User: This nanobody is designed against a MoaD/ThiS family protein from a Chloroflexota bacterium.

Target: MTPDVIATVRIRIRPYADFGRFFSAEPGQTCVVSIEEGATVGDLLEAHGIEASVRVTLGVNNQLAARETQLKDGDNLEVLAPMSGGSTQ

Starting design: QVQLVESGGGSVQAGGSLRLSCAASGYTSSLRVLGWFRQAPGKEREGVAALFRLVGVTYYADSVKGRFTVSLDNAKNTVYLQMNSLKPEDTALYYCAAALRSFARALDPGKYDYWGQGTQVTVSA

Folding the sequences together gives this model.
Amino acid sequence: MTPDVIATVRIRIRPYADFGRFFSAEPGQTCVVSIEEGATVGDLLEAHGIEASVRVTLGVNNQLAARETQLKDGDNLEVLAPMSGGSTQ
Amino acid sequence: QVQLVESGGGSVQAGGSLRLSCAASGYTSSLRVLGWFRQAPGKEREGVAALFRLVGVTYYADSVKGRFTVSLDNAKNTVYLQMNSLKPEDTALYYCAAALRSFARALDPGKYDYWGQGTQVTVSA
Repeated sequence: MTPDVIATVRIRIRPYADFGRFFSAEPGQTCVVSIEEGATVGDLLEAHGIEASVRVTLGVNNQLAARETQLKDGDNLEVLAPMSGGSTQ
Repeated sequence: QVQLVESGGGSVQAGGSLRLSCAASGYTSSLRVLGWFRQAPGKEREGVAALFRLVGVTYYADSVKGRFTVSLDNAKNTVYLQMNSLKPEDTALYYCAAALRSFARALDPGKYDYWGQGTQVTVSA
């Protein structure tokens, strides 16, 4: 461990529905990733192949979140299908 | 306000190795995705490797998986492409690219904001 290394944060991710395929996880299974401080939920989703146009419901620590939400060490991120499902197409 | 300069290209026999470097200068702290692309004469530019800076995830074209490795030295603002087990089919002009926003399908060149001038890699049989 060196002083002045870029700070990293550890994030627990729980993808629901078919989103597990983007994280190589079973639906509802948790995976842990380490990312640099300053990353947003959107940065994480894009890097794992979930494009901005894909509609999702996002939770961070059991509260509704957005792609612009900055992730902090120890955060629990849930990625879910949209709550209104396509009934509003 | 970002400049990308590639180096390390050259000629090598099949089976050899080369390491390409891409030095980034200017306002580099905002870069989110770094990529390597290549273009052989008469062919379309194709994605080779990409790295998501804050997340650390990498992607590779199927044709180079297991042979090429992309990496970043943040202290030097330099992206590397280590190319091992080179084949004549890898002969191309190699470009470094960078983007200000994270975006999926990073082997597609369409959303990259900055491009280098390219460095030639030639692999002889």

How does it sit?

Model: Mostly against a target helix, with residues numbered sequentially along each chain. In the binder's CDR2, Phe52 rests on target Glu46 and Ala47, while Val55 nestles against target Ile35, Asp43, Leu44 and Ala47. Binder Tyr59 hydrogen-bonds to that Ala47's backbone, and Leu54 pairs backbones with target Glu36 on a strand. From CDR3, Ser102 hydrogen-bonds to target Asp43, Ala104's backbone bonds to target Glu46, and Arg105 forms a salt bridge with target Glu51.

These structures, and every gain, loss or tie we discuss, are computed rather than measured.

User: Is F103T/A106R predicted to make the binder stickier?

Model: No, less sticky in the prediction, so the starting design remains the parent sequence. In CDR3, position 103 only grazes target Glu46 either way. Arg106 adds a hydrogen bond to target Ala47's backbone, but binder Tyr59 loses its hold on that residue. The new bond may merely replace an old one, though neither mutation is tested alone.

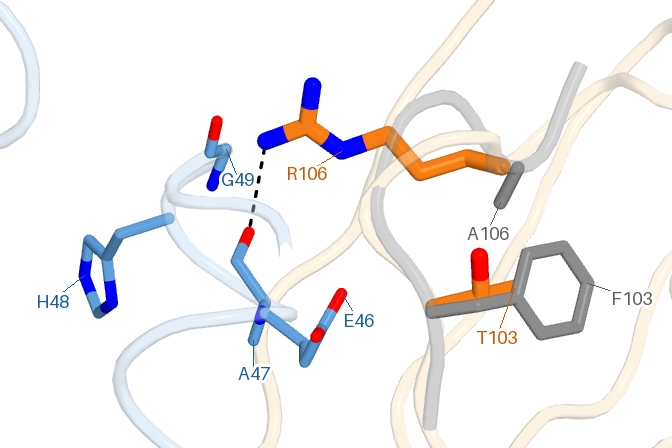
F103T/A106R near target Glu46, Ala47 and Gly49, with old side chains gray, new ones orange and target residues blue. Only one of the repeated predictions is pictured each time, with dashes for its possible hydrogen bonds; the text counts only contacts that most of the models share.

User: Is it a worse binder after Y59K?

Model: No, it is predicted to bind better, and this becomes the parent sequence. Tyrosine's bond and packing with target Ala47 give way to a lysine that just brushes Ala47 and Gly49. Binder Ala104 and Arg105 gain packing on target Glu46 and Glu51, but they also do in the previous variant. The benefit may instead come from positive charge near an acidic surface.

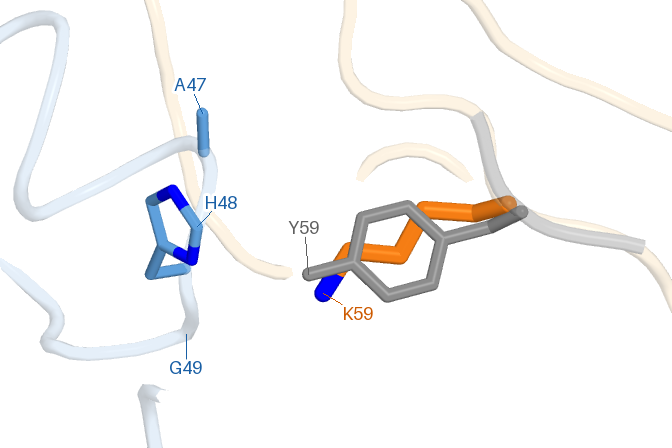
Y59K beside target Ala47, His48 and Gly49.

User: Tighter or looser binding after S102R?

Model: Much looser, as modelled, so Ser102 stays. Arginine replaces serine's hydrogen bond to target Asp43 with salt bridges to Asp43 and Glu46, plus a bond to Gly42's backbone. Those attractive contacts don't explain the drop, though a long side chain may be hard to accommodate so close to the helix.

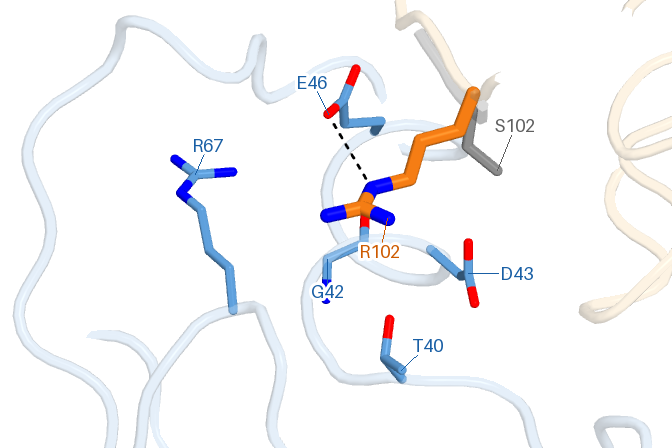
S102R with target Gly42, Asp43 and Glu46.

User: Does R53V give better affinity than the parent sequence has?

Model: No, predicted affinity is about equal, and Arg53 is kept. Both side chains make only glancing contact with target Glu36, so this CDR2 position seems to contribute little here.

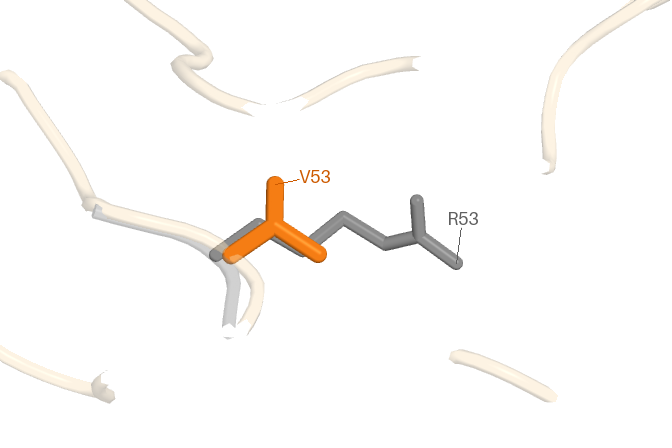
R53V, with no target residue close enough to be drawn.

User: Does G56L/K59Y compromise recognition of the target?

Model: Yes, predicted recognition suffers, and both mutations are dropped. In CDR2, Leu56 reaches target Glu36, where glycine has no steady contact, and Tyr59 regains its bond to target Ala47. However, binder Ala104 and Arg105 lose their packing on target Glu46 and Glu51. Undoing Y59K could account for the decline, leaving leucine's own effect unknown.

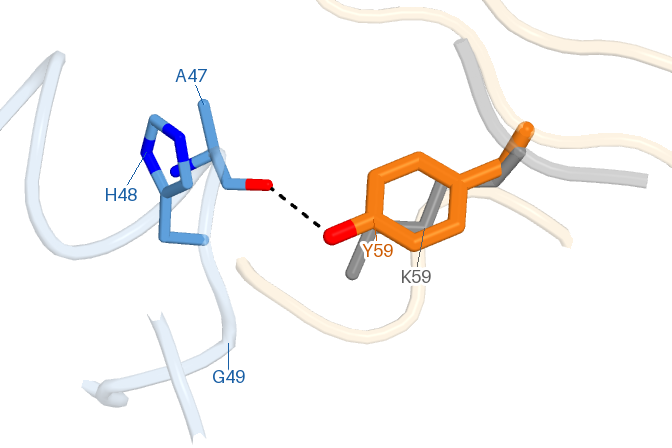
The K59Y mutation of this variant, beside target Ala47, His48 and Gly49.

User: Evaluate R32G: better binder, worse binder, or equivalent?

Model: A worse binder by prediction, so Arg32 stays. In the parent sequence, this CDR1 arginine forms a salt bridge with target Asp43, which glycine cannot reach. A new bridge between binder Arg53 and target Glu36 apparently does not make up for it.

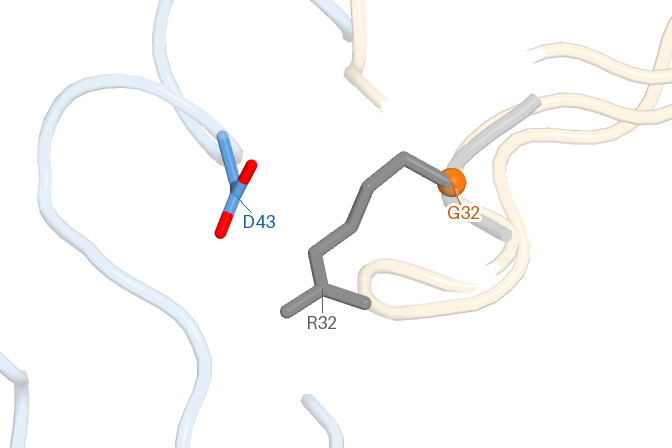
R32G opposite target Asp43.

User: Does F103Y make it stickier?

Model: No, it is expected to be about equally sticky, and Phe103 remains. Either ring only skims target Glu46, and the added hydroxyl finds no bonding partner on the target.

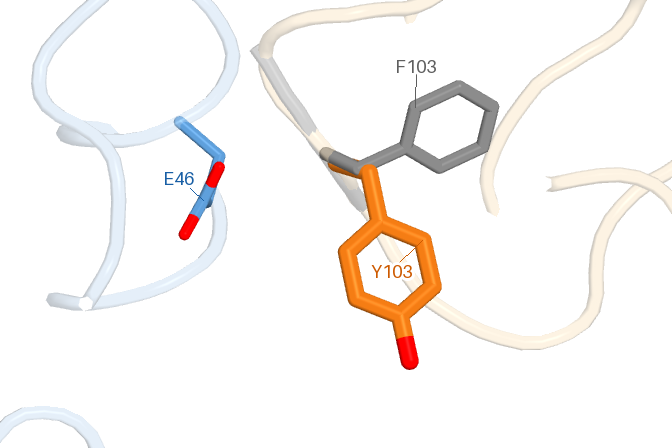
F103Y near target Glu46.

User: Is it a worse binder than the parent sequence after S102N?

Model: Yes, far worse in the prediction, so serine is retained. Asparagine keeps the hydrogen bond to target Asp43, but binder Phe52 loses its packing on target Glu46, and binder Val55 loses its packing on Asp43. The larger side chain may hold its neighbours off the helix.

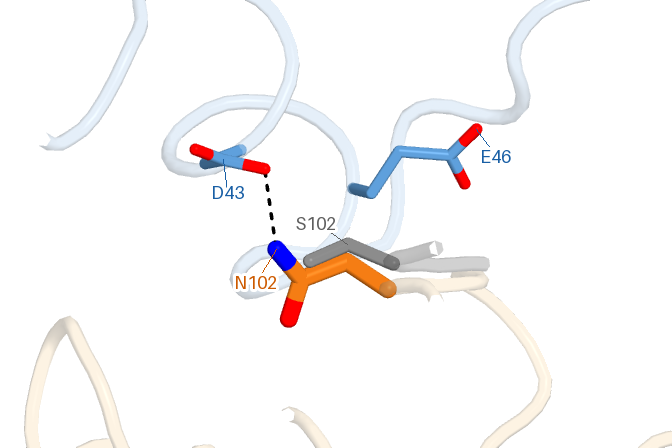
S102N against target Asp43 and Glu46.

User: Tighter or looser after A104G?

Model: Predicted binding is much looser, and Ala104 stays. The backbone hydrogen bond to target Glu46 survives, but packing against Glu46, Gly49 and Glu51 disappears. Alanine's methyl probably fills a small hollow at the end of the helix, and glycine may also make CDR3 floppier.

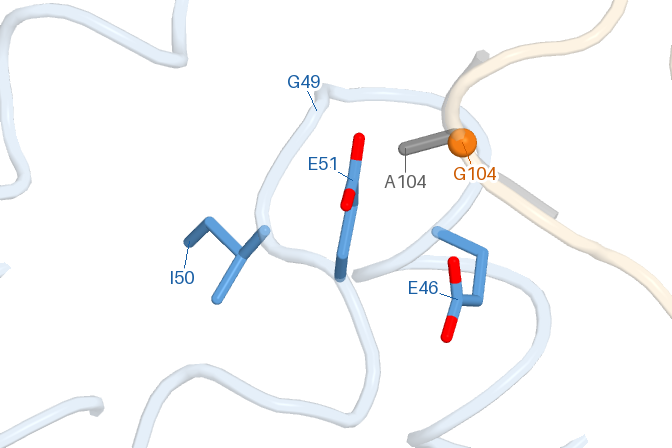
A104G beside target Glu46, Gly49, Ile50 and Glu51.

User: Does R53K improve affinity over the parent sequence?

Model: No, computed affinity is about the same, so the parent sequence is unchanged. Lysine, like arginine, scarcely meets target Glu36. With valine also neutral, neither charge nor length seems important here in this background.

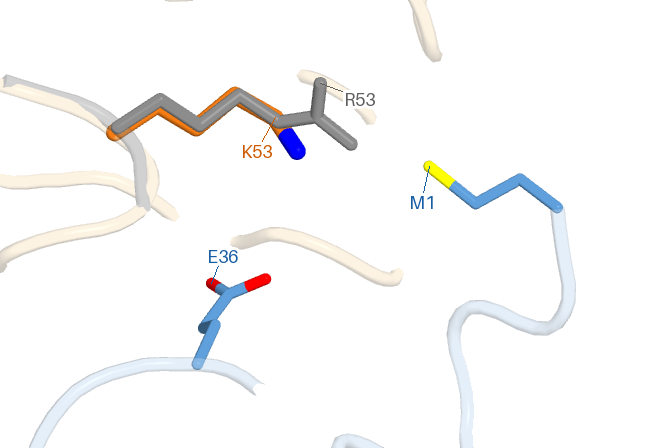
R53K with target Met1 and Glu36.

User: Does F52S/S102T compromise recognition?

Model: Yes, severely in the prediction, and the variant is discarded. It has no reliable docked arrangement, so new contacts cannot be read. Serine removes the ring covering target Glu46 and Ala47, while threonine adds a branch beside target Asp43. Either could be responsible.

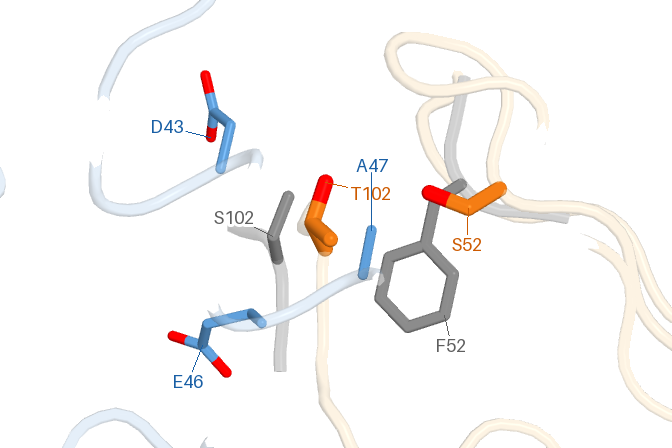
F52S/S102T with target Asp43, Glu46 and Ala47.

User: Evaluate F52L/S102L: better, worse, or equivalent?

Model: A much worse binder, as computed, so neither mutation is kept. Its placement on the target is again uncertain. Leu52 is hydrophobic but lacks phenylalanine's flat face, and Leu102 has no hydroxyl to offer target Asp43. Their effects cannot be separated.

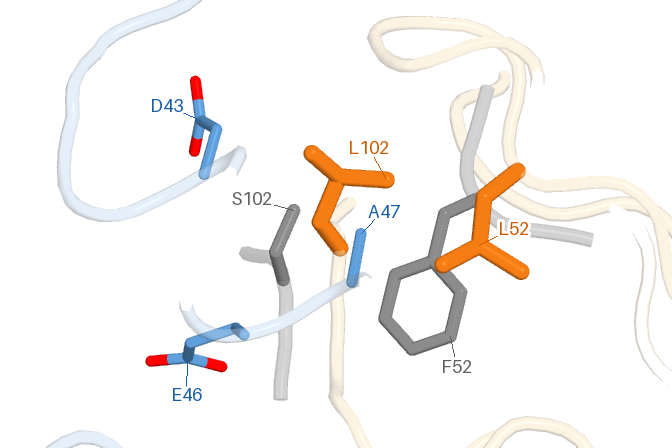
F52L/S102L with target Asp43, Glu46 and Ala47.

User: Does R32K/V55I make the binder stickier?

Model: Yes, it is predicted to be stickier, and it becomes the parent sequence. Lys32 preserves the salt bridge to target Asp43 and also packs against it. Ile55 meets the same target residues as valine, Ile35, Asp43, Leu44 and Ala47, perhaps filling that largely hydrophobic patch more fully. Binder Arg53 also gains a salt bridge to target Glu36. The credit belongs to the pair, since neither mutation is tested alone.

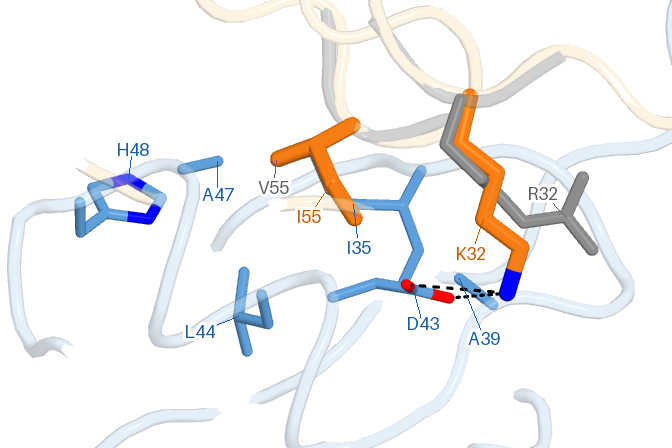
R32K/V55I with target Ile35, Asp43, Leu44 and Ala47.

User: Is it a worse binder after K59L/A104I?

Model: Yes, it is expected to bind far worse, with no dependable binding position, so both are rejected. In the current parent sequence, Lys59 hydrogen-bonds to target Ala47's backbone, which leucine's side chain cannot do. Isoleucine may also be too bulky for alanine's spot by target Glu46, Gly49 and Glu51. Either or both could matter.

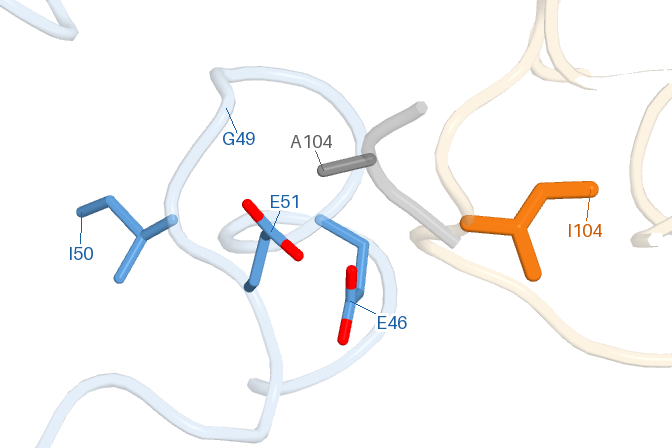
The A104I mutation of this variant, laid onto the earlier design's pose by target Glu46, Gly49 and Glu51.

User: Tighter or looser after K32D?

Model: Far looser by prediction, and Lys32 stays. No convincing complex emerges. Aspartate replaces the salt-bridge partner of target Asp43 with a like charge, so repulsion is a plausible cause. Together with the glycine variant, this suggests that position 32 should be positive.

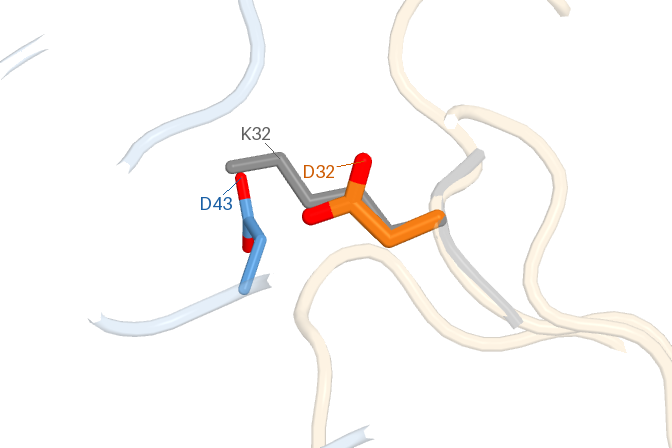
K32D laid onto the earlier design's pose, opposite target Asp43.

User: Does R53L/A104N give better affinity than the parent sequence has?

Model: No, predicted affinity is much poorer, and neither is carried forward. The model cannot place this variant with confidence. Leucine gives up the bridge that binder Arg53 now makes to target Glu36, while asparagine brings a larger, polar group to Ala104's snug site. The earlier tolerance at 53 casts suspicion on 104, but that tolerance predates the bridge.

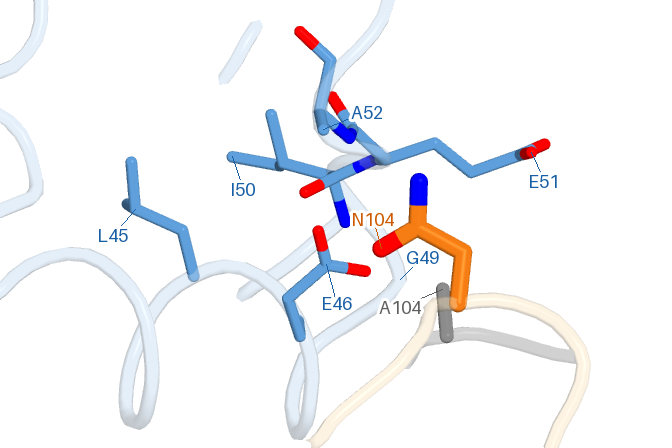
The A104N mutation of this variant, laid onto the earlier design's pose near target Glu46, Gly49 and Glu51.

User: Does F52M compromise recognition?

Model: Yes, modelled recognition falls sharply, with no well-defined docking, so Phe52 remains. This time position 52 changes alone. Methionine is hydrophobic but flexible, and it may not reproduce a rigid ring's fit over target Glu46 and Ala47.

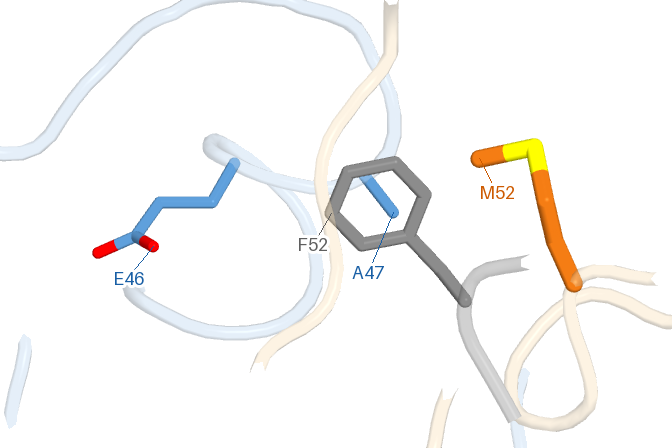
F52M beside target Glu46 and Ala47.

User: Evaluate K59Y on its own: better, worse, or equivalent?

Model: A far worse binder in the prediction, so lysine is kept. The variant loses the charged side chain that bonds to target Ala47's backbone and has no trustworthy pose. The direction agrees with the earlier comparisons at 59. The contacts don't explain the severity, since tyrosine docks in the starting design.

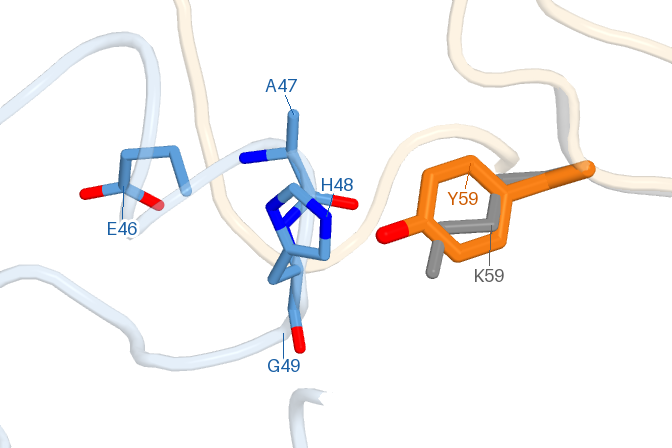
K59Y laid onto the earlier design's pose, near target Glu46, Ala47 and Gly49.

User: Does F52H make it stickier?

Model: No, it is predicted to be much less sticky, and Phe52 stays. How it would dock is unresolved. Histidine keeps a flat ring, but a smaller and more polar one, which may cover target Glu46 and Ala47 poorly.

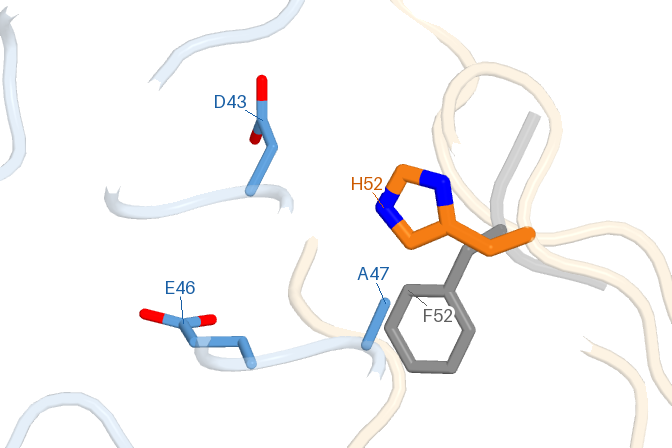
F52H with target Asp43, Glu46 and Ala47.

User: Which design comes out best, and what does this target want?

Model: The best carries R32K/V55I/Y59K. It is predicted to bind better than the starting design, with a confidently modelled interface.

Final design: QVQLVESGGGSVQAGGSLRLSCAASGYTSSLKVLGWFRQAPGKEREGVAALFRLIGVTKYADSVKGRFTVSLDNAKNTVYLQMNSLKPEDTALYYCAAALRSFARALDPGKYDYWGQGTQVTVSA

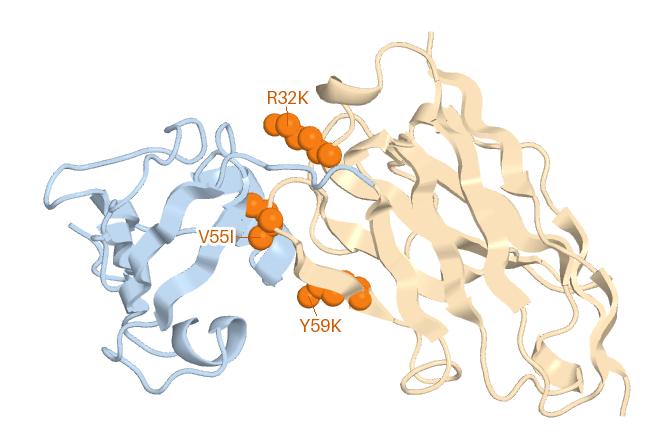
The whole final complex, with the target pale blue, the binder pale orange and side chains that differ from the start as orange spheres.

Model: The predictions favor a close fit to the target's Asp43 to Ala47 stretch of helix, surrounded by positive charge. On the binder, that means phenylalanine at 52 over target Glu46 and Ala47, and a branched hydrophobic residue at 55 toward target Ile35 and Leu44. The best design has isoleucine there, introduced together with Lys32. In CDR3, the predictions favor small side chains: serine at 102 for target Asp43, and alanine at 104 where the helix ends.

They also favor a positive residue at 32 facing target Asp43, and lysine over tyrosine at 59. Binder Leu54 and Arg105 hold target Glu36 and Glu51, though neither is varied. Position 103 accepts tyrosine, and 53 accepts valine or lysine, at least before its salt bridge forms.

The changes to avoid, by these predictions, are replacing Phe52, enlarging Ser102, removing or reversing the charge at 32, and shrinking Ala104. Larger residues at 104 are suspect too, though they appear only alongside other mutations. Even extra salt bridges do not guarantee a predicted gain, as Arg102 shows.